User: The target is a methyltransferase from Actinomycetes, possibly a single domain, and the binder is a nanobody, numbered sequentially.

Target: MLTRLADASYDLVFIDADPIDQPDYVAEGVRLLRSGGVIVVHRAALGGRAGDPGARDAEVIAVREAARLIAEDERLTPALVPLGDGVLAAVRD

Starting binder: QVQLQESGGGLVMTGGSLRLSCAVSGRSDDYRILAWFRQAPGKEREFVSGMRWTLGTTYSADSVKDRFTISRDKTKNTVYLQMNSLKPEDTAVYYCAAKRYSGRLEDLGPDDLDYWGQGTQVTVSS

A model of the two together, with the target as the first chain:
Amino acid sequence: MLTRLADASYDLVFIDADPIDQPDYVAEGVRLLRSGGVIVVHRAALGGRAGDPGARDAEVIAVREAARLIAEDERLTPALVPLGDGVLAAVRD
Amino acid sequence: QVQLQESGGGLVMTGGSLRLSCAVSGRSDDYRILAWFRQAPGKEREFVSGMRWTLGTTYSADSVKDRFTISRDKTKNTVYLQMNSLKPEDTAVYYCAAKRYSGRLEDLGPDDLDYWGQGTQVTVSS
């Protein structure tokens, strides 16, 4: 993902980065996404650990933060596709 | 805890340049966004420029975006504000600030920041 691109330039933003960095890539990826575009986050579940209340390591905290950014963004309609380590997708309106 | 210490302020003539520094201490996983704010006498703190610490993405307020540049040196844990073509209306106390959680750079207000430095005075004389 190129970080210096113009707003609303992309039909698809796919995030397959270190889980620690997911929140920053999501925030930047949504800026790049056009209306009707799709953002996809790979490794959004960390093998289920992201939903485990007892898991508190830095990767889990970051993955939860990224999911909250998507869930709380008024421009996005979120969905979850259960593939591999979890995929979180959303459509920008 | 994240601690921020600004330096490099001073008196400069209109049209001059100044570079501010902000030493960041604490755990790097406790902040995602670094920003500069400023407060002129009798005014509220206003956003100047911000950046994503890891990605290096920046955003600056329209009033300064062609004159001020935020940057960082990750090896020194330092954020900079290069201020060129200074004007009397740039006179203010400049604050370094940090946000723990990510978000939009273009929507940063003072209430969104979690950590603040003590400020450094910049005075631009005509």

What is the site like?

Reply: It is mostly helical and rich in acids, including target D24, E28 and E65. All structures and outcomes here are computed, not measured.

User: In the first trial, how does L55K/G56L/S102T change affinity?

Reply: It probably lowers it sharply. In the parent, CDR2's L55 packs against target D24 and Y25, CDR3's S102 hydrogen-bonds to target D24 and E65, and G56 has no steady partner. The variant has no reliable pose, so the cause is unclear.

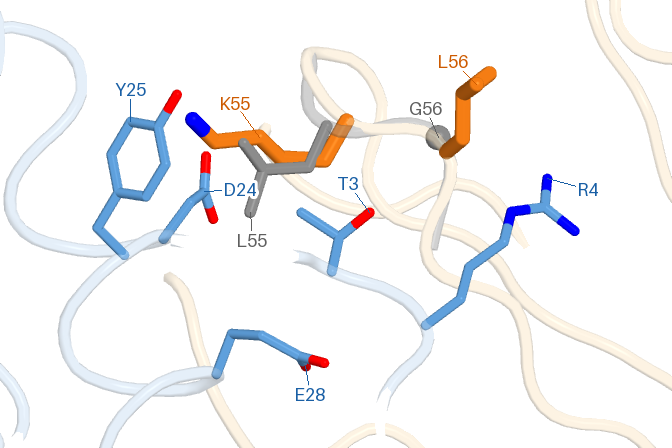
L55K/G56L overlaid on the parent's pose near target D24 and Y25, with old side chains gray, new ones orange and target residues blue. Here and below, any dashes link polar atoms that lie close in one sampled model; the text goes by what most predictions agree on, which may be fewer bonds.

User: What would you anticipate from L55A/G56E/Y101M?

Reply: A steep predicted decline, with no dependable placement. Alanine may cover target Y25 poorly, and glutamate brings negative charge toward an acidic surface. Binder Y101, which rests against target E65, also changes.

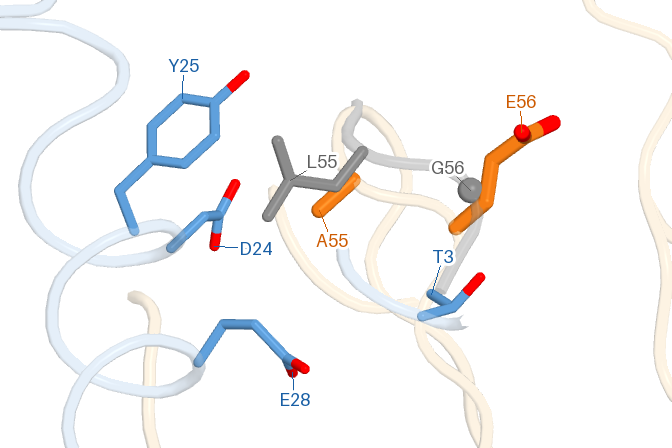
L55A/G56E near target D24, Y25 and E28.

User: Does R32G/L55V reduce binding?

Reply: Yes, greatly, according to the prediction, and the pose becomes uncertain. CDR1's R32 forms salt bridges with target D24 and E65 and hydrogen-bonds to the target's I20 backbone. Glycine can replace none of those side-chain interactions, though shortening L55 may also contribute.

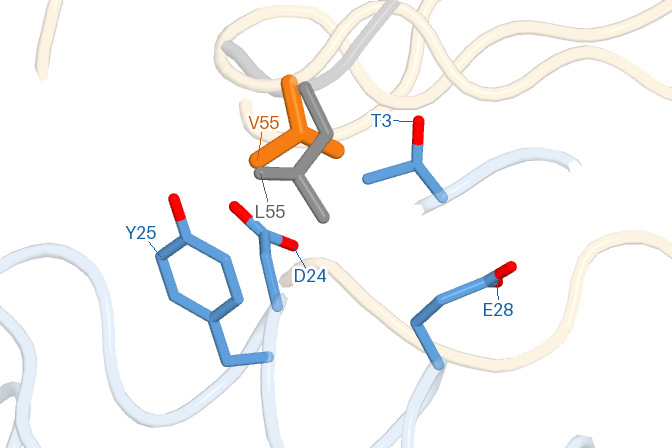
L55V overlaid on the parent's pose near target D24 and Y25.

User: What does T57D/Y101D do to affinity?

Reply: It is predicted to reduce it heavily, leaving no clear pose. Binder T57 and Y101 lie against target E28 and E65 respectively, so both aspartates plausibly meet repulsion.

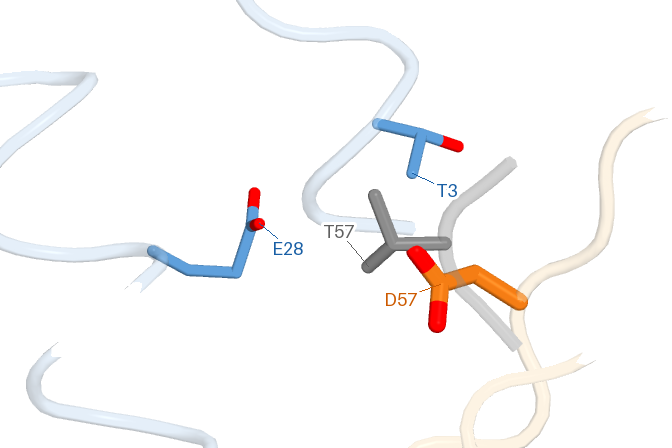
T57D near target T3 and E28.

User: What is the net effect of T54S/E106K?

Reply: A predicted gain, making this the new parent. Binder T54 only grazes target D21, whereas serine hydrogen-bonds to it. In CDR3, E106 has no steady partner, but lysine forms a salt bridge with target D7. Elsewhere, binder R52 adds a bridge to target D24, while binder R104 loses its bridges to D73 and E74. Either mutation could drive the gain.

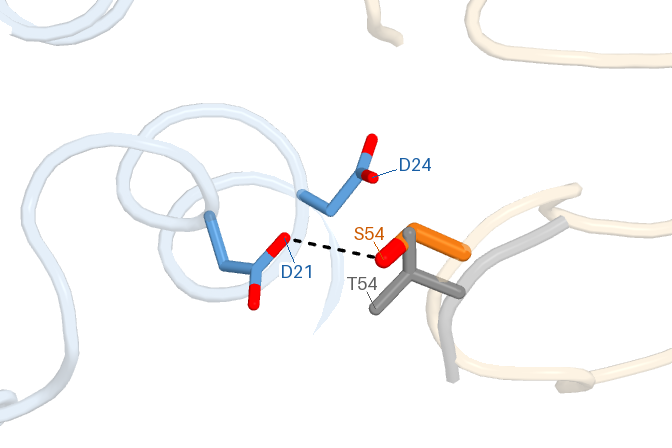
T54S beside target D21 and D24.

User: Assume G56D/G103L is introduced. Is binding predicted to drop?

Reply: Yes, drastically. The parent's G56 brushes target T3, and G103 brushes target A27 and L69. Added charge or lost backbone flexibility might matter, but without a trustworthy pose the contacts cannot say.

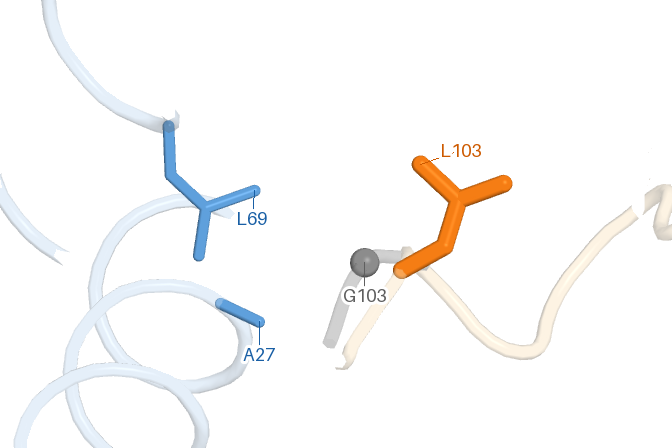
G103L overlaid on the parent's pose near target A27 and L69.

User: How does S28T/G103R/K106E change affinity?

Reply: It probably lowers it. Restoring glutamate at 106 removes the salt bridge to target D7, a plausible cause. Binder R103 only skims target A27, position 28 has no steady contact either way, and binder T58 loses its backbone hydrogen bond to target T3.

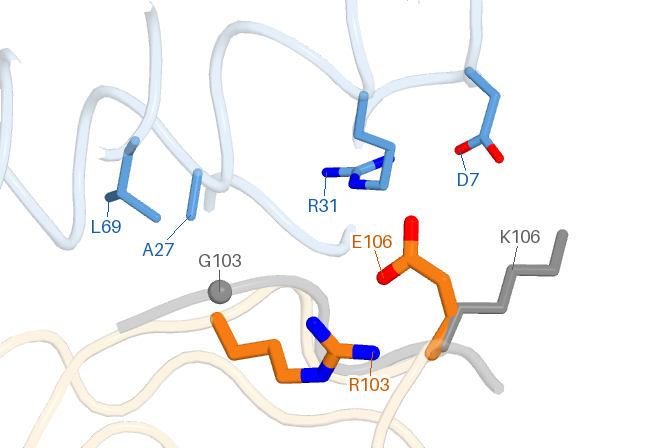
K106E/G103R near target D7, A27, R31 and L69.

User: What would you expect from R52H/S102I?

Reply: A large predicted decline, with the binder's position unresolved. CDR2's R52 bridges target D24 and E28, which the shorter, mostly neutral histidine is unlikely to manage. Isoleucine also lacks the hydroxyl S102 offers target D24.

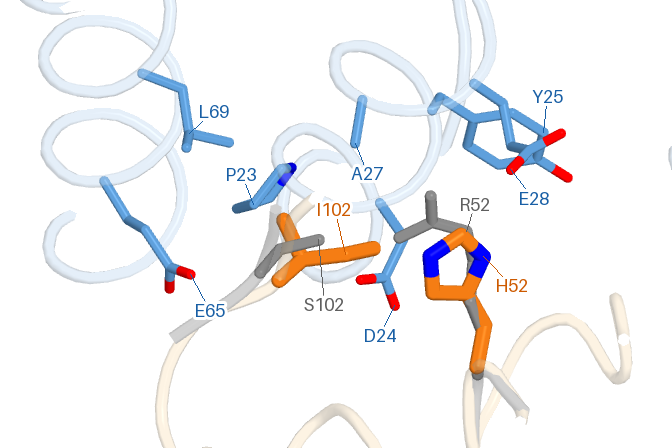
S102I/R52H overlaid on the parent's pose near target P23, D24, E28 and E65.

User: Does K99R/R104Y reduce binding?

Reply: No, predicted binding increases, and both mutations carry forward. The parent's R104 sits near target R75, a like charge. Tyrosine removes that pairing, packs against target A27, V30, L69 and D73, and hydrogen-bonds to D73. Binder S102 also gains a hydrogen bond to the target's P23 backbone. Position 99 has no steady contact before or after, so the tyrosine is the likelier contributor, though it is not tested alone.

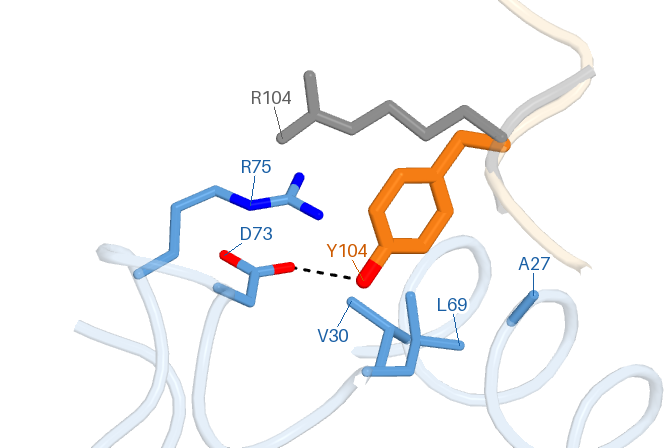
R104Y among target A27, V30, L69, D73 and R75.

User: What does G103P/D112N do to affinity?

Reply: It reduces predicted affinity. Proline keeps glycine's light touch on target A27 but loses the one on L69, and binder position 112 has no steady partner in either form. Proline may constrain CDR3, but the contacts explain little.

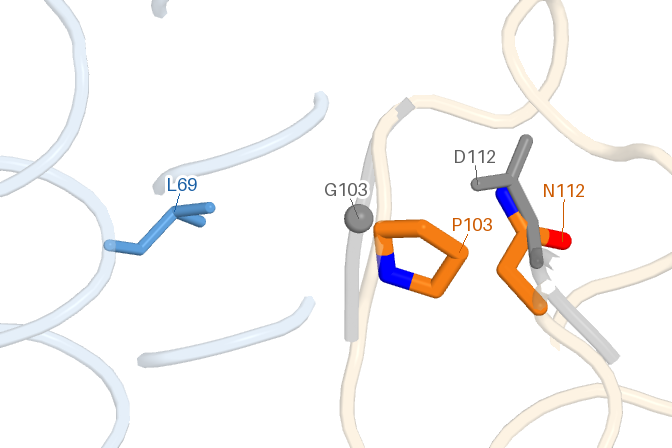
G103P/D112N with target L69.

User: What is the net effect of S102N/Y104T?

Reply: A large predicted loss, without a convincing pose. Threonine is probably too small to cover tyrosine's patch around target V30 and L69, and asparagine may not fit serine's hydrogen bonds to target P23 and D24.

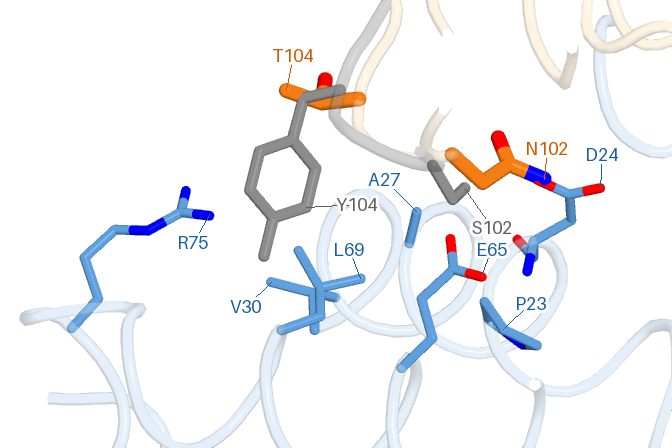
S102N/Y104T overlaid on the parent's pose near target P23, D24, V30 and L69.

User: With R32H/S102M, is binding predicted to drop?

Reply: Yes, severely, and no pose is reliable. Histidine is unlikely to preserve R32's salt bridges to target D24 and E65, while methionine removes the serine hydroxyl. Both mutations may disturb bonding around that same aspartate.

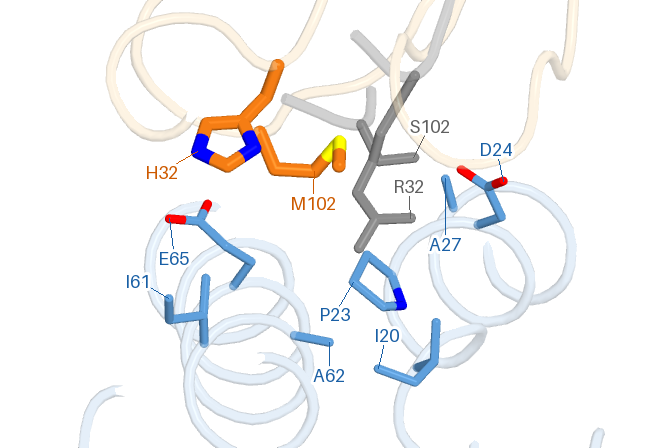
S102M/R32H near target I20, P23, D24 and E65.

User: How does W53L/Y104R change affinity?

Reply: It probably lowers it substantially, and the placement is uncertain. Arginine gives up the ring's packing and may again face target R75. Yet earlier parents dock with R104, so losing binder W53 may matter too: it has no steady target contact but could support CDR2.

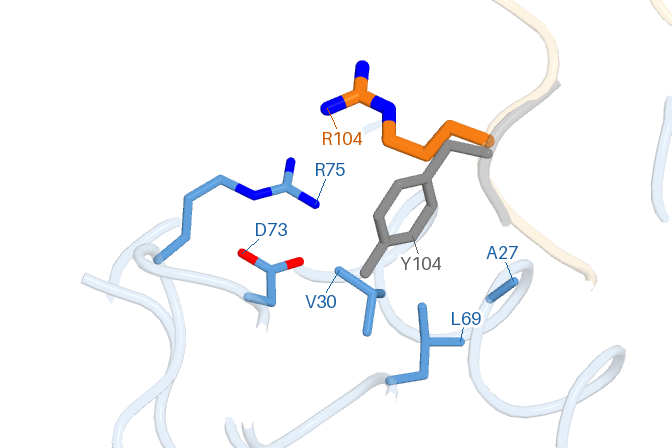
Y104R overlaid on the parent's pose near target V30, L69, D73 and R75.

User: What would you anticipate from L55M/L105I?

Reply: A predicted decline. Methionine keeps leucine's contacts with target D24 and Y25 and reaches L2 and E28, but leaves D21. Binder S54 also switches its hydrogen bond from target D21 to D24. Position 105 makes no steady contact either way, so losing hold of D21 is one possible explanation.

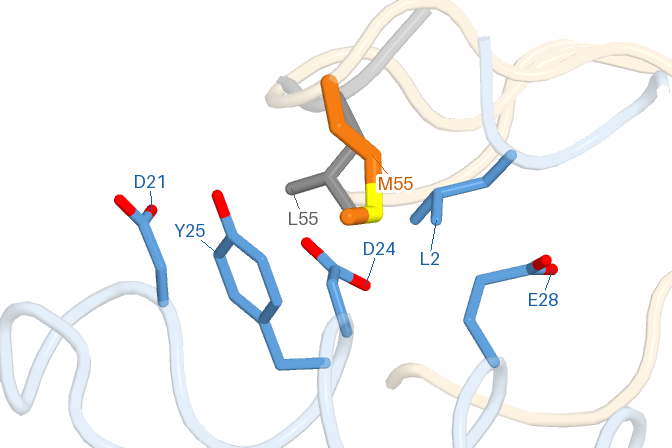
L55M among target L2, D21, D24, Y25 and E28.

User: Does S54M/T58R reduce binding?

Reply: Yes, it is predicted to. Methionine loses serine's hydrogen bond to target D21 and merely grazes D24, while binder L55 also slips off D21. Arginine at 58 retains the backbone hydrogen bond to target T3, so suspicion again falls on the D21 contacts.

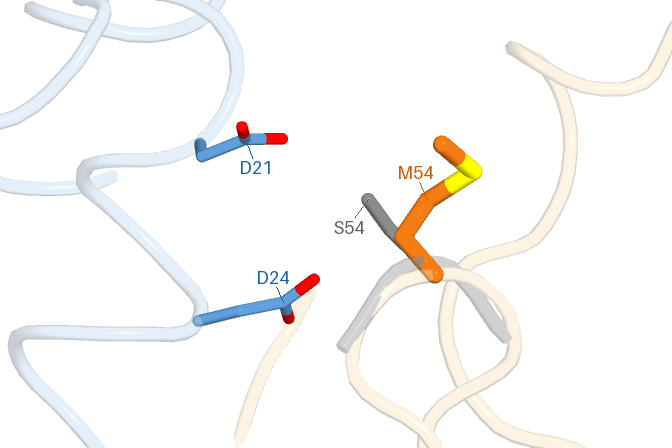
S54M near target D21 and D24.

User: What does Y101L/G103Y/L113F do to affinity?

Reply: It raises predicted affinity, and all three mutations are kept. Leucine at 101 packs against target E65, as tyrosine does. At 103, tyrosine turns glycine's glancing contact with target L69 into real packing, plausibly burying more hydrophobic surface. Binder position 113 has no steady contact before or after. No mutation's share is isolated.

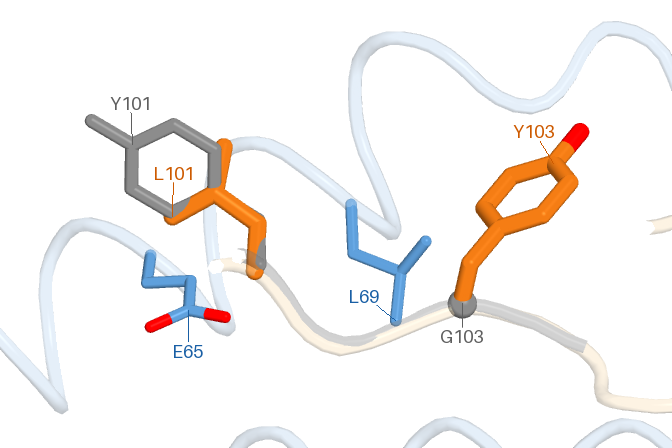
G103Y/Y101L beside target E65 and L69.

User: Which design is best overall?

Reply: That last variant, which combines T54S/K99R/Y101L/G103Y/R104Y/E106K/L113F. It has a confident modelled interface and is predicted to bind far better than the start.

Final binder: QVQLQESGGGLVMTGGSLRLSCAVSGRSDDYRILAWFRQAPGKEREFVSGMRWSLGTTYSADSVKDRFTISRDKTKNTVYLQMNSLKPEDTAVYYCAARRLSYYLKDLGPDDFDYWGQGTQVTVSS

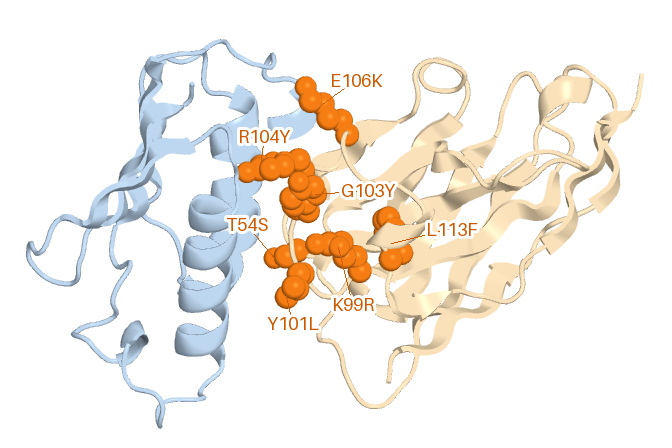
The final complex, with the target pale blue, the binder pale orange and side chains that differ from the start as orange spheres.

User: What does this target want from a binder?

Reply: The predictions favor positive side chains facing its acids: binder R32 at target D24 and E65, R52 at D24 and E28, and K106 at D7. They favor small hydroxyl-bearing residues for close hydrogen bonds, with binder S54 at target D21 and S102 at P23 and D24. Packing comes from binder L55 against target Y25, L101 against E65, and tyrosines at 103 and 104 on the hydrophobic patch around L69.

They disfavor acids at binder positions 56, 57 and 101, larger residues at 102, and replacing either bridging arginine, L55 or Y104. Since every trial combines mutations, these preferences for individual positions remain inferences.